# Editing an antibody Fv against a Rieske domain protein

The target is a Rieske domain-containing protein from Bacillales. Its binding site combines glutamate-rich strands with loops bearing histidine, proline and tryptophan.

Target sequence: MNEILLGSKDQFTANPCEVELNGARFFLTEKDGVYSLLSSRCPHAGYGVELENGELECPLHGWTFEVHTGRCHNVPNAKLQCFEVIDREGMLFAQIVMA

Starting Fv: VH: QVQLVQSGAEVKKPGASVKVSCKAFGYTFTIHSIHWVRQAPGQGLEWVGWIQPNTGITKYAQKFQGRVTMTRDTSISTAYMELSRLRSDDTAVYYCARANVESGFIYLDVWGQGTMVTVSS VL: DIQMTQSPSSVSASVGDRVTIACRASQDVRRQLNWYQQRPGKAPQLLIYAADTLQSGVPSRFSGSGSGTDFTLTINSLQPEDFATYYCQQYRFNRYTFGGGTKLEIK

All structures and binding effects here are computed, and none has been tested by experiment. Binder residues carry H: (heavy chain) or L: (light chain), while target residues have no prefix. Numbering is sequential along each chain.

## H:p.Ser33Asn

Q: Does H:p.Ser33Asn make the binder less effective?

A: No, it is predicted to be more effective. This CDR-H1 position keeps its hydrogen bond to the His73 backbone, and the longer asparagine also reaches Pro76. Nearby contacts shift, with H:Asn54 gaining a hydrogen bond to Asn77 and H:Gln52 trading His73 for Pro76. A closer fit to this loop may explain the gain. The variant becomes the running best.

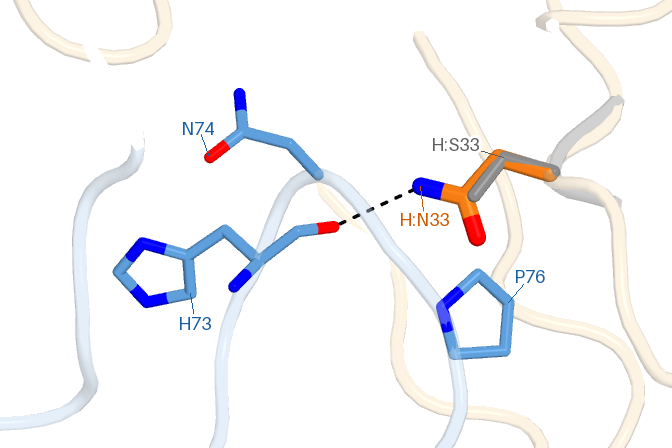
H:p.Ser33Asn near His73, Asn74 and Pro76, with the old binder laid onto the new pose (old side chain gray, new orange, target blue). Here and below, any dashes link polar atoms that lie close in one sampled model; the description keeps to bonds found in a majority of the models.

## L:p.Phe93Lys

Q: Would you estimate that L:p.Phe93Lys improves, impairs or maintains binding?

A: It likely maintains binding. In CDR-L3, phenylalanine lies against Glu52, Asn53, Glu55 and Glu57, whereas lysine offers only a backbone hydrogen bond to Glu57. L:Arg95 gains a salt bridge to Glu55 as L:Arg30 loses one to Glu52, so the changes may cancel. The edit is not kept.

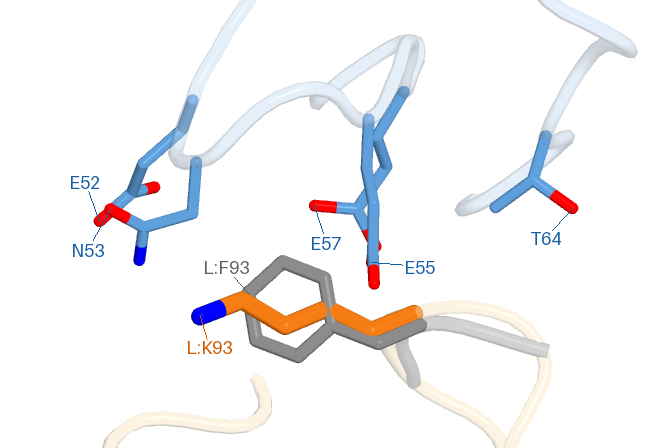
L:p.Phe93Lys beside Glu52, Asn53, Glu55 and Glu57.

## L:p.Gln32Tyr

Q: Does L:p.Gln32Tyr hurt or help binding?

A: It hurts predicted binding greatly. The CDR-L1 glutamine rests against His61 and Gly62. The variant cannot be placed reliably on the target, so its contacts are unknown, but tyrosine's hydroxyl-bearing tip may reach too far. The running best stands.

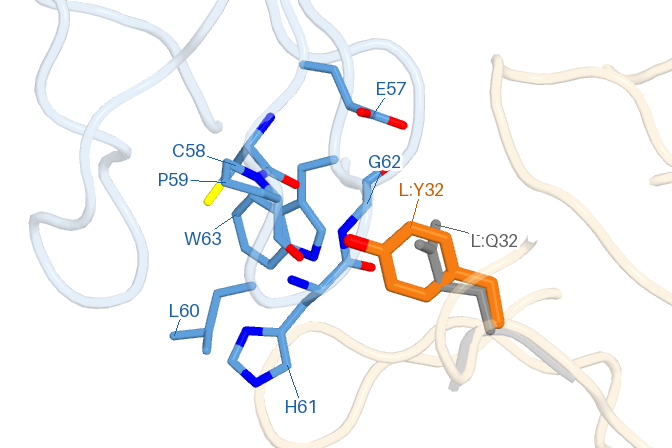
L:p.Gln32Tyr laid onto the earlier pose, near Pro59, Leu60, His61 and Gly62.

## H:p.Thr55Val/L:p.Phe93Tyr

Q: Does H:p.Thr55Val/L:p.Phe93Tyr make the binder less effective?

A: Yes, far less effective in the prediction. H:Thr55 in CDR-H2, which only grazes Arg71, loses a hydroxyl, while the ring beside Glu52, Glu55 and Glu57 gains one. No dependable complex emerges, and neither edit can be blamed alone. Both are dropped.

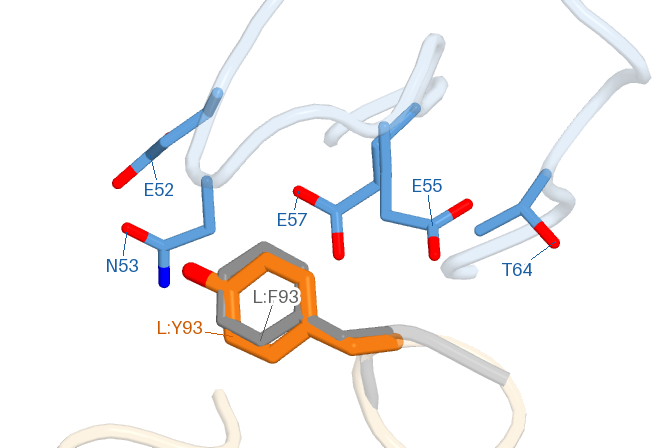
L:p.Phe93Tyr laid onto the earlier pose, beside Glu52, Glu55 and Glu57.

## H:p.Trp50Phe/L:p.Arg92Glu

Q: Is H:p.Trp50Phe/L:p.Arg92Glu likely to improve, impair or maintain binding?

A: It likely impairs binding severely, and the pose is uncertain. In the running best, H:Trp50 in CDR-H2 leans on His73, and L:Arg92 in CDR-L3 forms salt bridges with Glu52 and Glu57. Glutamate would plausibly repel those acids, though the smaller heavy-chain ring may also cost something. Neither edit is kept.

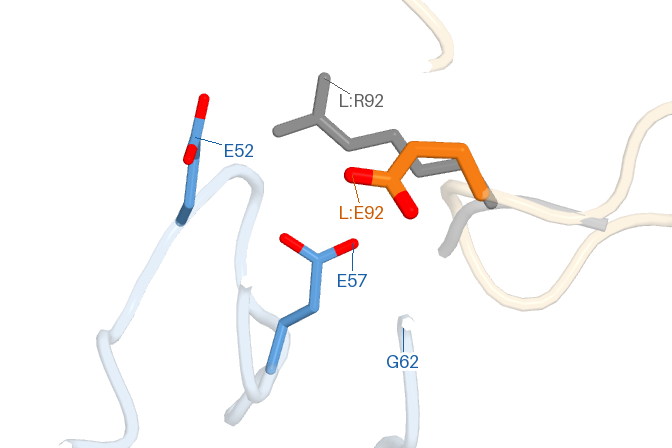
L:p.Arg92Glu laid onto the earlier pose, near Glu52, Glu57 and Gly62.

## H:p.Val101Thr

Q: Would you say H:p.Val101Thr hurts or helps binding?

A: It helps, as modelled. Valine in CDR-H3 only brushes Trp63 and Val75, while the similarly shaped but more polar threonine settles against Val75. H:Gln52 regains its hydrogen bond to the His73 backbone, although H:Ser103 loses its backbone bond to His61. The new hydroxyl has no evident target partner, so the benefit may be indirect. This variant becomes the running best.

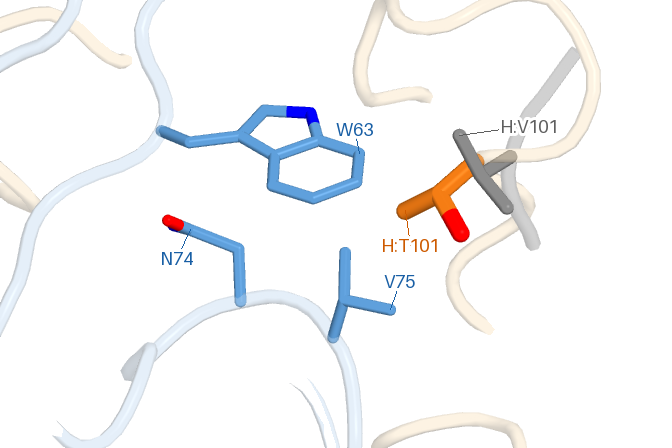
H:p.Val101Thr beside Trp63, Asn74 and Val75.

## L:p.Gln32Phe/L:p.Phe93Leu

Q: Does L:p.Gln32Phe/L:p.Phe93Leu render the binder less effective?

A: No, it is computed to be more effective. L:Phe32 keeps glutamine's contacts with His61 and Gly62 and extends over the nonpolar Pro59 and Leu60. L:Leu93 gives up Asn53 but still meets Glu52, Glu55 and Glu57, preserving the backbone hydrogen bond to Glu57.

Broader hydrophobic packing is a plausible cause, though the edits are not separated. Tyrosine's earlier result at L:32 may therefore reflect its hydroxyl, or the different residues around it. Both edits join the running best.

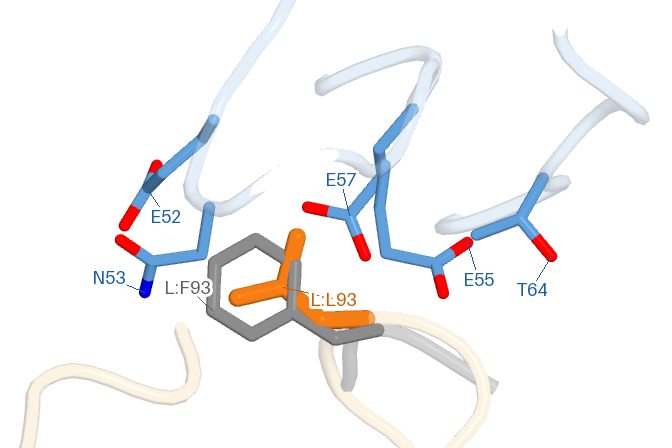
L:p.Phe93Leu beside Glu52, Asn53, Glu55 and Glu57.

## H:p.His32Thr

Q: Do you expect H:p.His32Thr to improve, impair or maintain binding?

A: It likely maintains binding. Either CDR-H1 side chain only skims Pro76, suggesting a peripheral role. L:Asn94 loses a hydrogen bond to His73 at no apparent cost. Histidine stays.

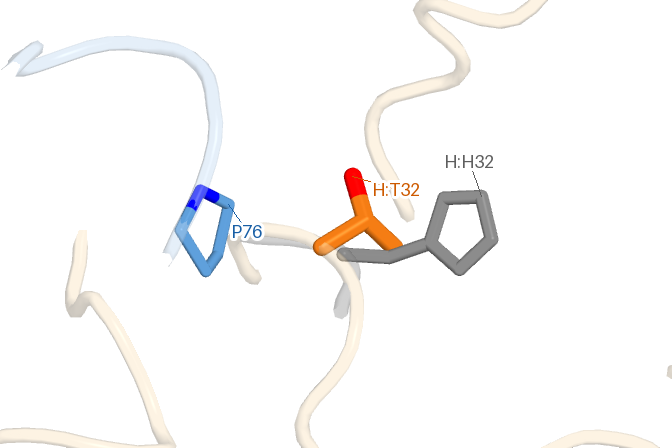
H:p.His32Thr near Pro76.

## H:p.Asn33Met/L:p.Phe32Ser

Q: Does H:p.Asn33Met/L:p.Phe32Ser hurt or help binding?

A: It is predicted to hurt badly. Methionine touches His73, Asn74 and Pro76 but lacks asparagine's hydrogen bond to the His73 backbone. The small serine abandons Pro59 and Leu60 and scarcely reaches His61 and Gly62. Either loss could matter, and the running best is unchanged.

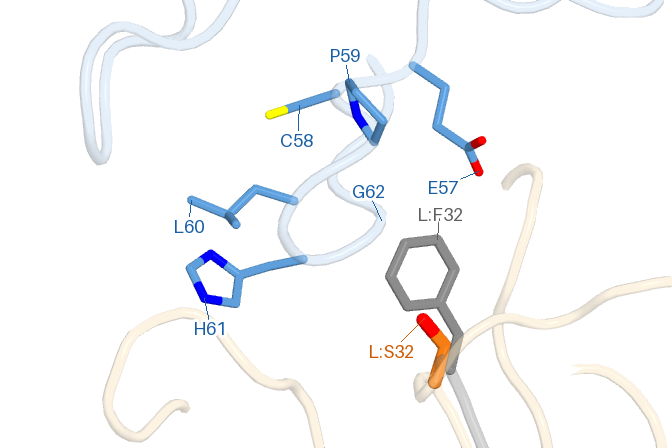
L:p.Phe32Ser beside Pro59, Leu60, His61 and Gly62.

## H:p.Asn33Gln/L:p.Arg30Val

Q: Does H:p.Asn33Gln/L:p.Arg30Val leave the binder less effective?

A: Yes, it is expected to be less effective. Glutamine retains the bond to the His73 backbone, but H:Gln52 loses Pro76 and H:Asn54 loses its bond to Asn77. In CDR-L1, valine removes arginine's salt bridges with Glu50 and Glu57 and most of its contact with Pro59. Lost charge pairing and disturbed loop contacts may both contribute. Both edits are discarded.

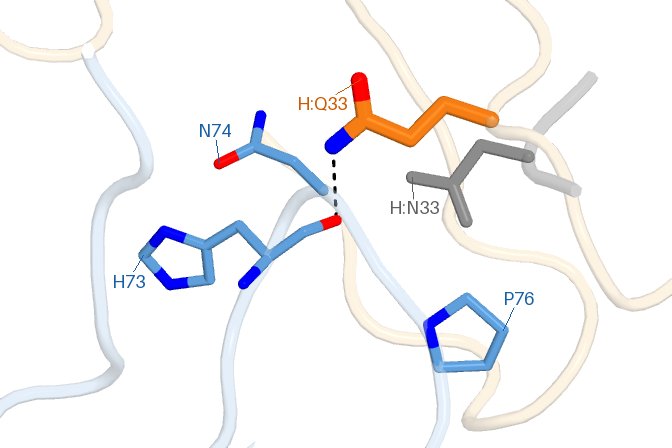
H:p.Asn33Gln near His73, Asn74 and Pro76.

## L:p.Phe32Asn/L:p.Arg92Tyr

Q: Would you estimate that L:p.Phe32Asn/L:p.Arg92Tyr improves, impairs or maintains binding?

A: It likely impairs binding greatly. The pair removes both the ring covering Pro59 through Gly62 and the positive charge facing Glu52 and Glu57. With no trustworthy pose, the new contacts cannot be described. Neither edit carries forward.

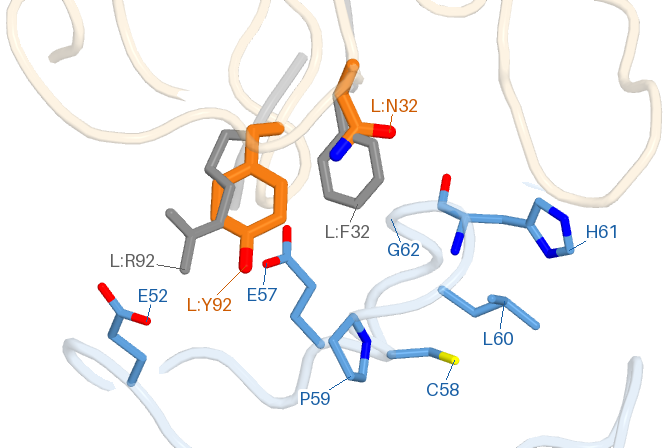
L:p.Phe32Asn/L:p.Arg92Tyr laid onto the earlier pose, near Glu52, Glu57, Pro59 and His61.

## H:p.Gly104Asp

Q: Would you say H:p.Gly104Asp hurts or helps binding?

A: It hurts modelled binding severely. This CDR-H3 position keeps its backbone hydrogen bond to Trp63, and aspartate adds a hydrogen bond to His44 and packing against His44 and His61. These contacts do not explain the loss. Burying a charge or restricting glycine's flexible backbone may be costly. Glycine stays.

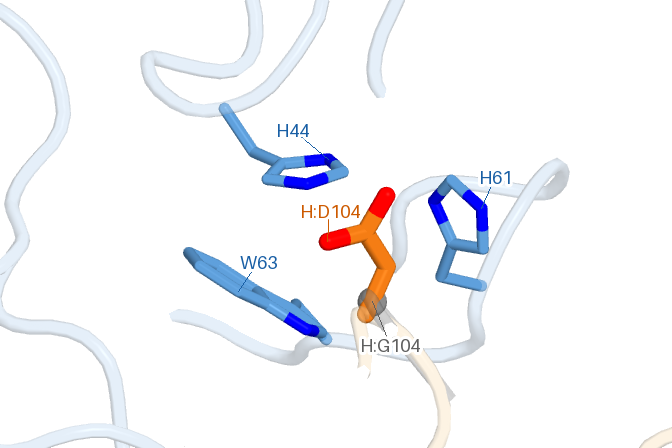
H:p.Gly104Asp beside His44, His61 and Trp63.

## H:p.Ile106Arg/L:p.Leu93Asn

Q: Does H:p.Ile106Arg/L:p.Leu93Asn make the binder less effective?

A: Yes, it is predicted to be far less effective, with no reliable placement. H:Ile106 in CDR-H3 nestles against Trp63 and Asn74, where a long, charged arginine may fit poorly. Asparagine may also lose leucine's packing along Glu52, Glu55 and Glu57. Their separate effects are unknown, and both are dropped.

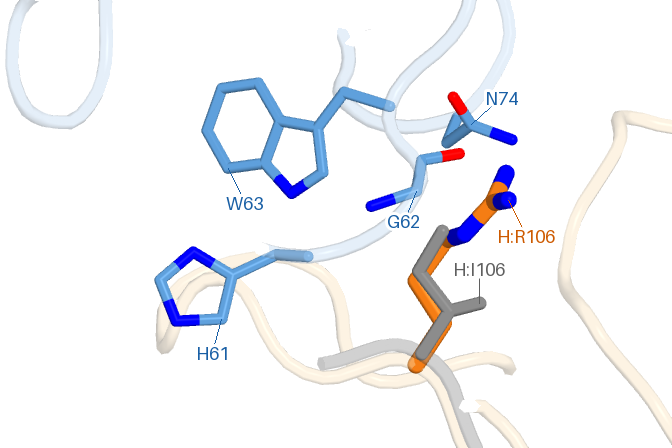
H:p.Ile106Arg laid onto the earlier pose, near His61, Trp63 and Asn74.

## L:p.Arg92Asn

Q: Is L:p.Arg92Asn likely to improve, impair or maintain binding?

A: It likely impairs binding sharply, leaving the pose unresolved. Short, neutral asparagine cannot reproduce arginine's salt bridges with Glu52 and Glu57. This edit isolates the position, suggesting that losing arginine also mattered in the paired variants with glutamate or tyrosine here. Arginine stays.

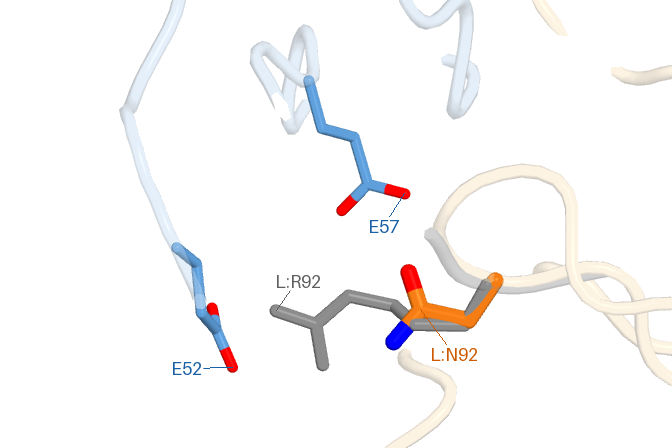
L:p.Arg92Asn laid onto the earlier pose, near Glu52 and Glu57.

## H:p.Asn54Leu

Q: Does H:p.Asn54Leu hurt or help binding?

A: It is predicted to hurt. Leucine in CDR-H2 still lies against Pro76 but cannot form asparagine's hydrogen bond to Asn77. That loss probably contributes, even though H:Lys59 gains a salt bridge with Glu55. The running best stands.

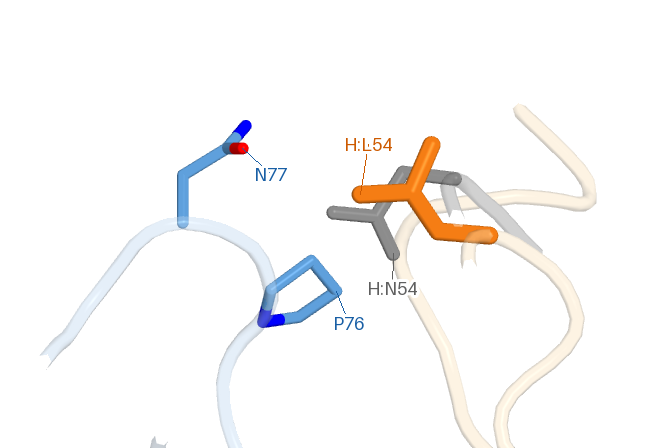
H:p.Asn54Leu beside Pro76 and Asn77.

## What the predictions favor

The overall best design carries H:p.Ser33Asn/H:p.Val101Thr/L:p.Gln32Phe/L:p.Phe93Leu. It is predicted to bind far better than the start, with a confidently modelled interface.

Final Fv: VH: QVQLVQSGAEVKKPGASVKVSCKAFGYTFTIHNIHWVRQAPGQGLEWVGWIQPNTGITKYAQKFQGRVTMTRDTSISTAYMELSRLRSDDTAVYYCARANTESGFIYLDVWGQGTMVTVSS VL: DIQMTQSPSSVSASVGDRVTIACRASQDVRRFLNWYQQRPGKAPQLLIYAADTLQSGVPSRFSGSGSGTDFTLTINSLQPEDFATYYCQQYRLNRYTFGGGTKLEIK

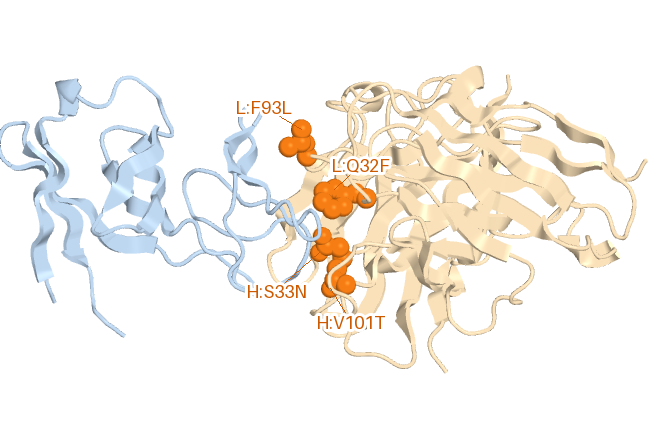
The final complex, with the target pale blue, the binder pale orange and side chains that differ from the start as orange spheres.

At the acidic strands, the predictions favor long, positive side chains: most clearly L:Arg92 facing Glu52 and Glu57, and probably L:Arg30 facing Glu50 and Glu57. Beside them, they favor the nonpolar pair of L:Phe32, spread over Pro59 through Gly62, and L:Leu93.

Along the loop from His73 to Asn77, they favor compact polar residues: H:Asn33 bonding to the His73 backbone, H:Asn54 bonding to Asn77, and H:Thr101 against Val75. H:Trp50 and H:Ile106 supply hydrophobic packing, though neither is tested alone.

The predictions argue against removing L:Arg92, placing tyrosine at L:32, replacing H:Asn54 with leucine, or putting aspartate in place of H:Gly104, even though it adds contacts.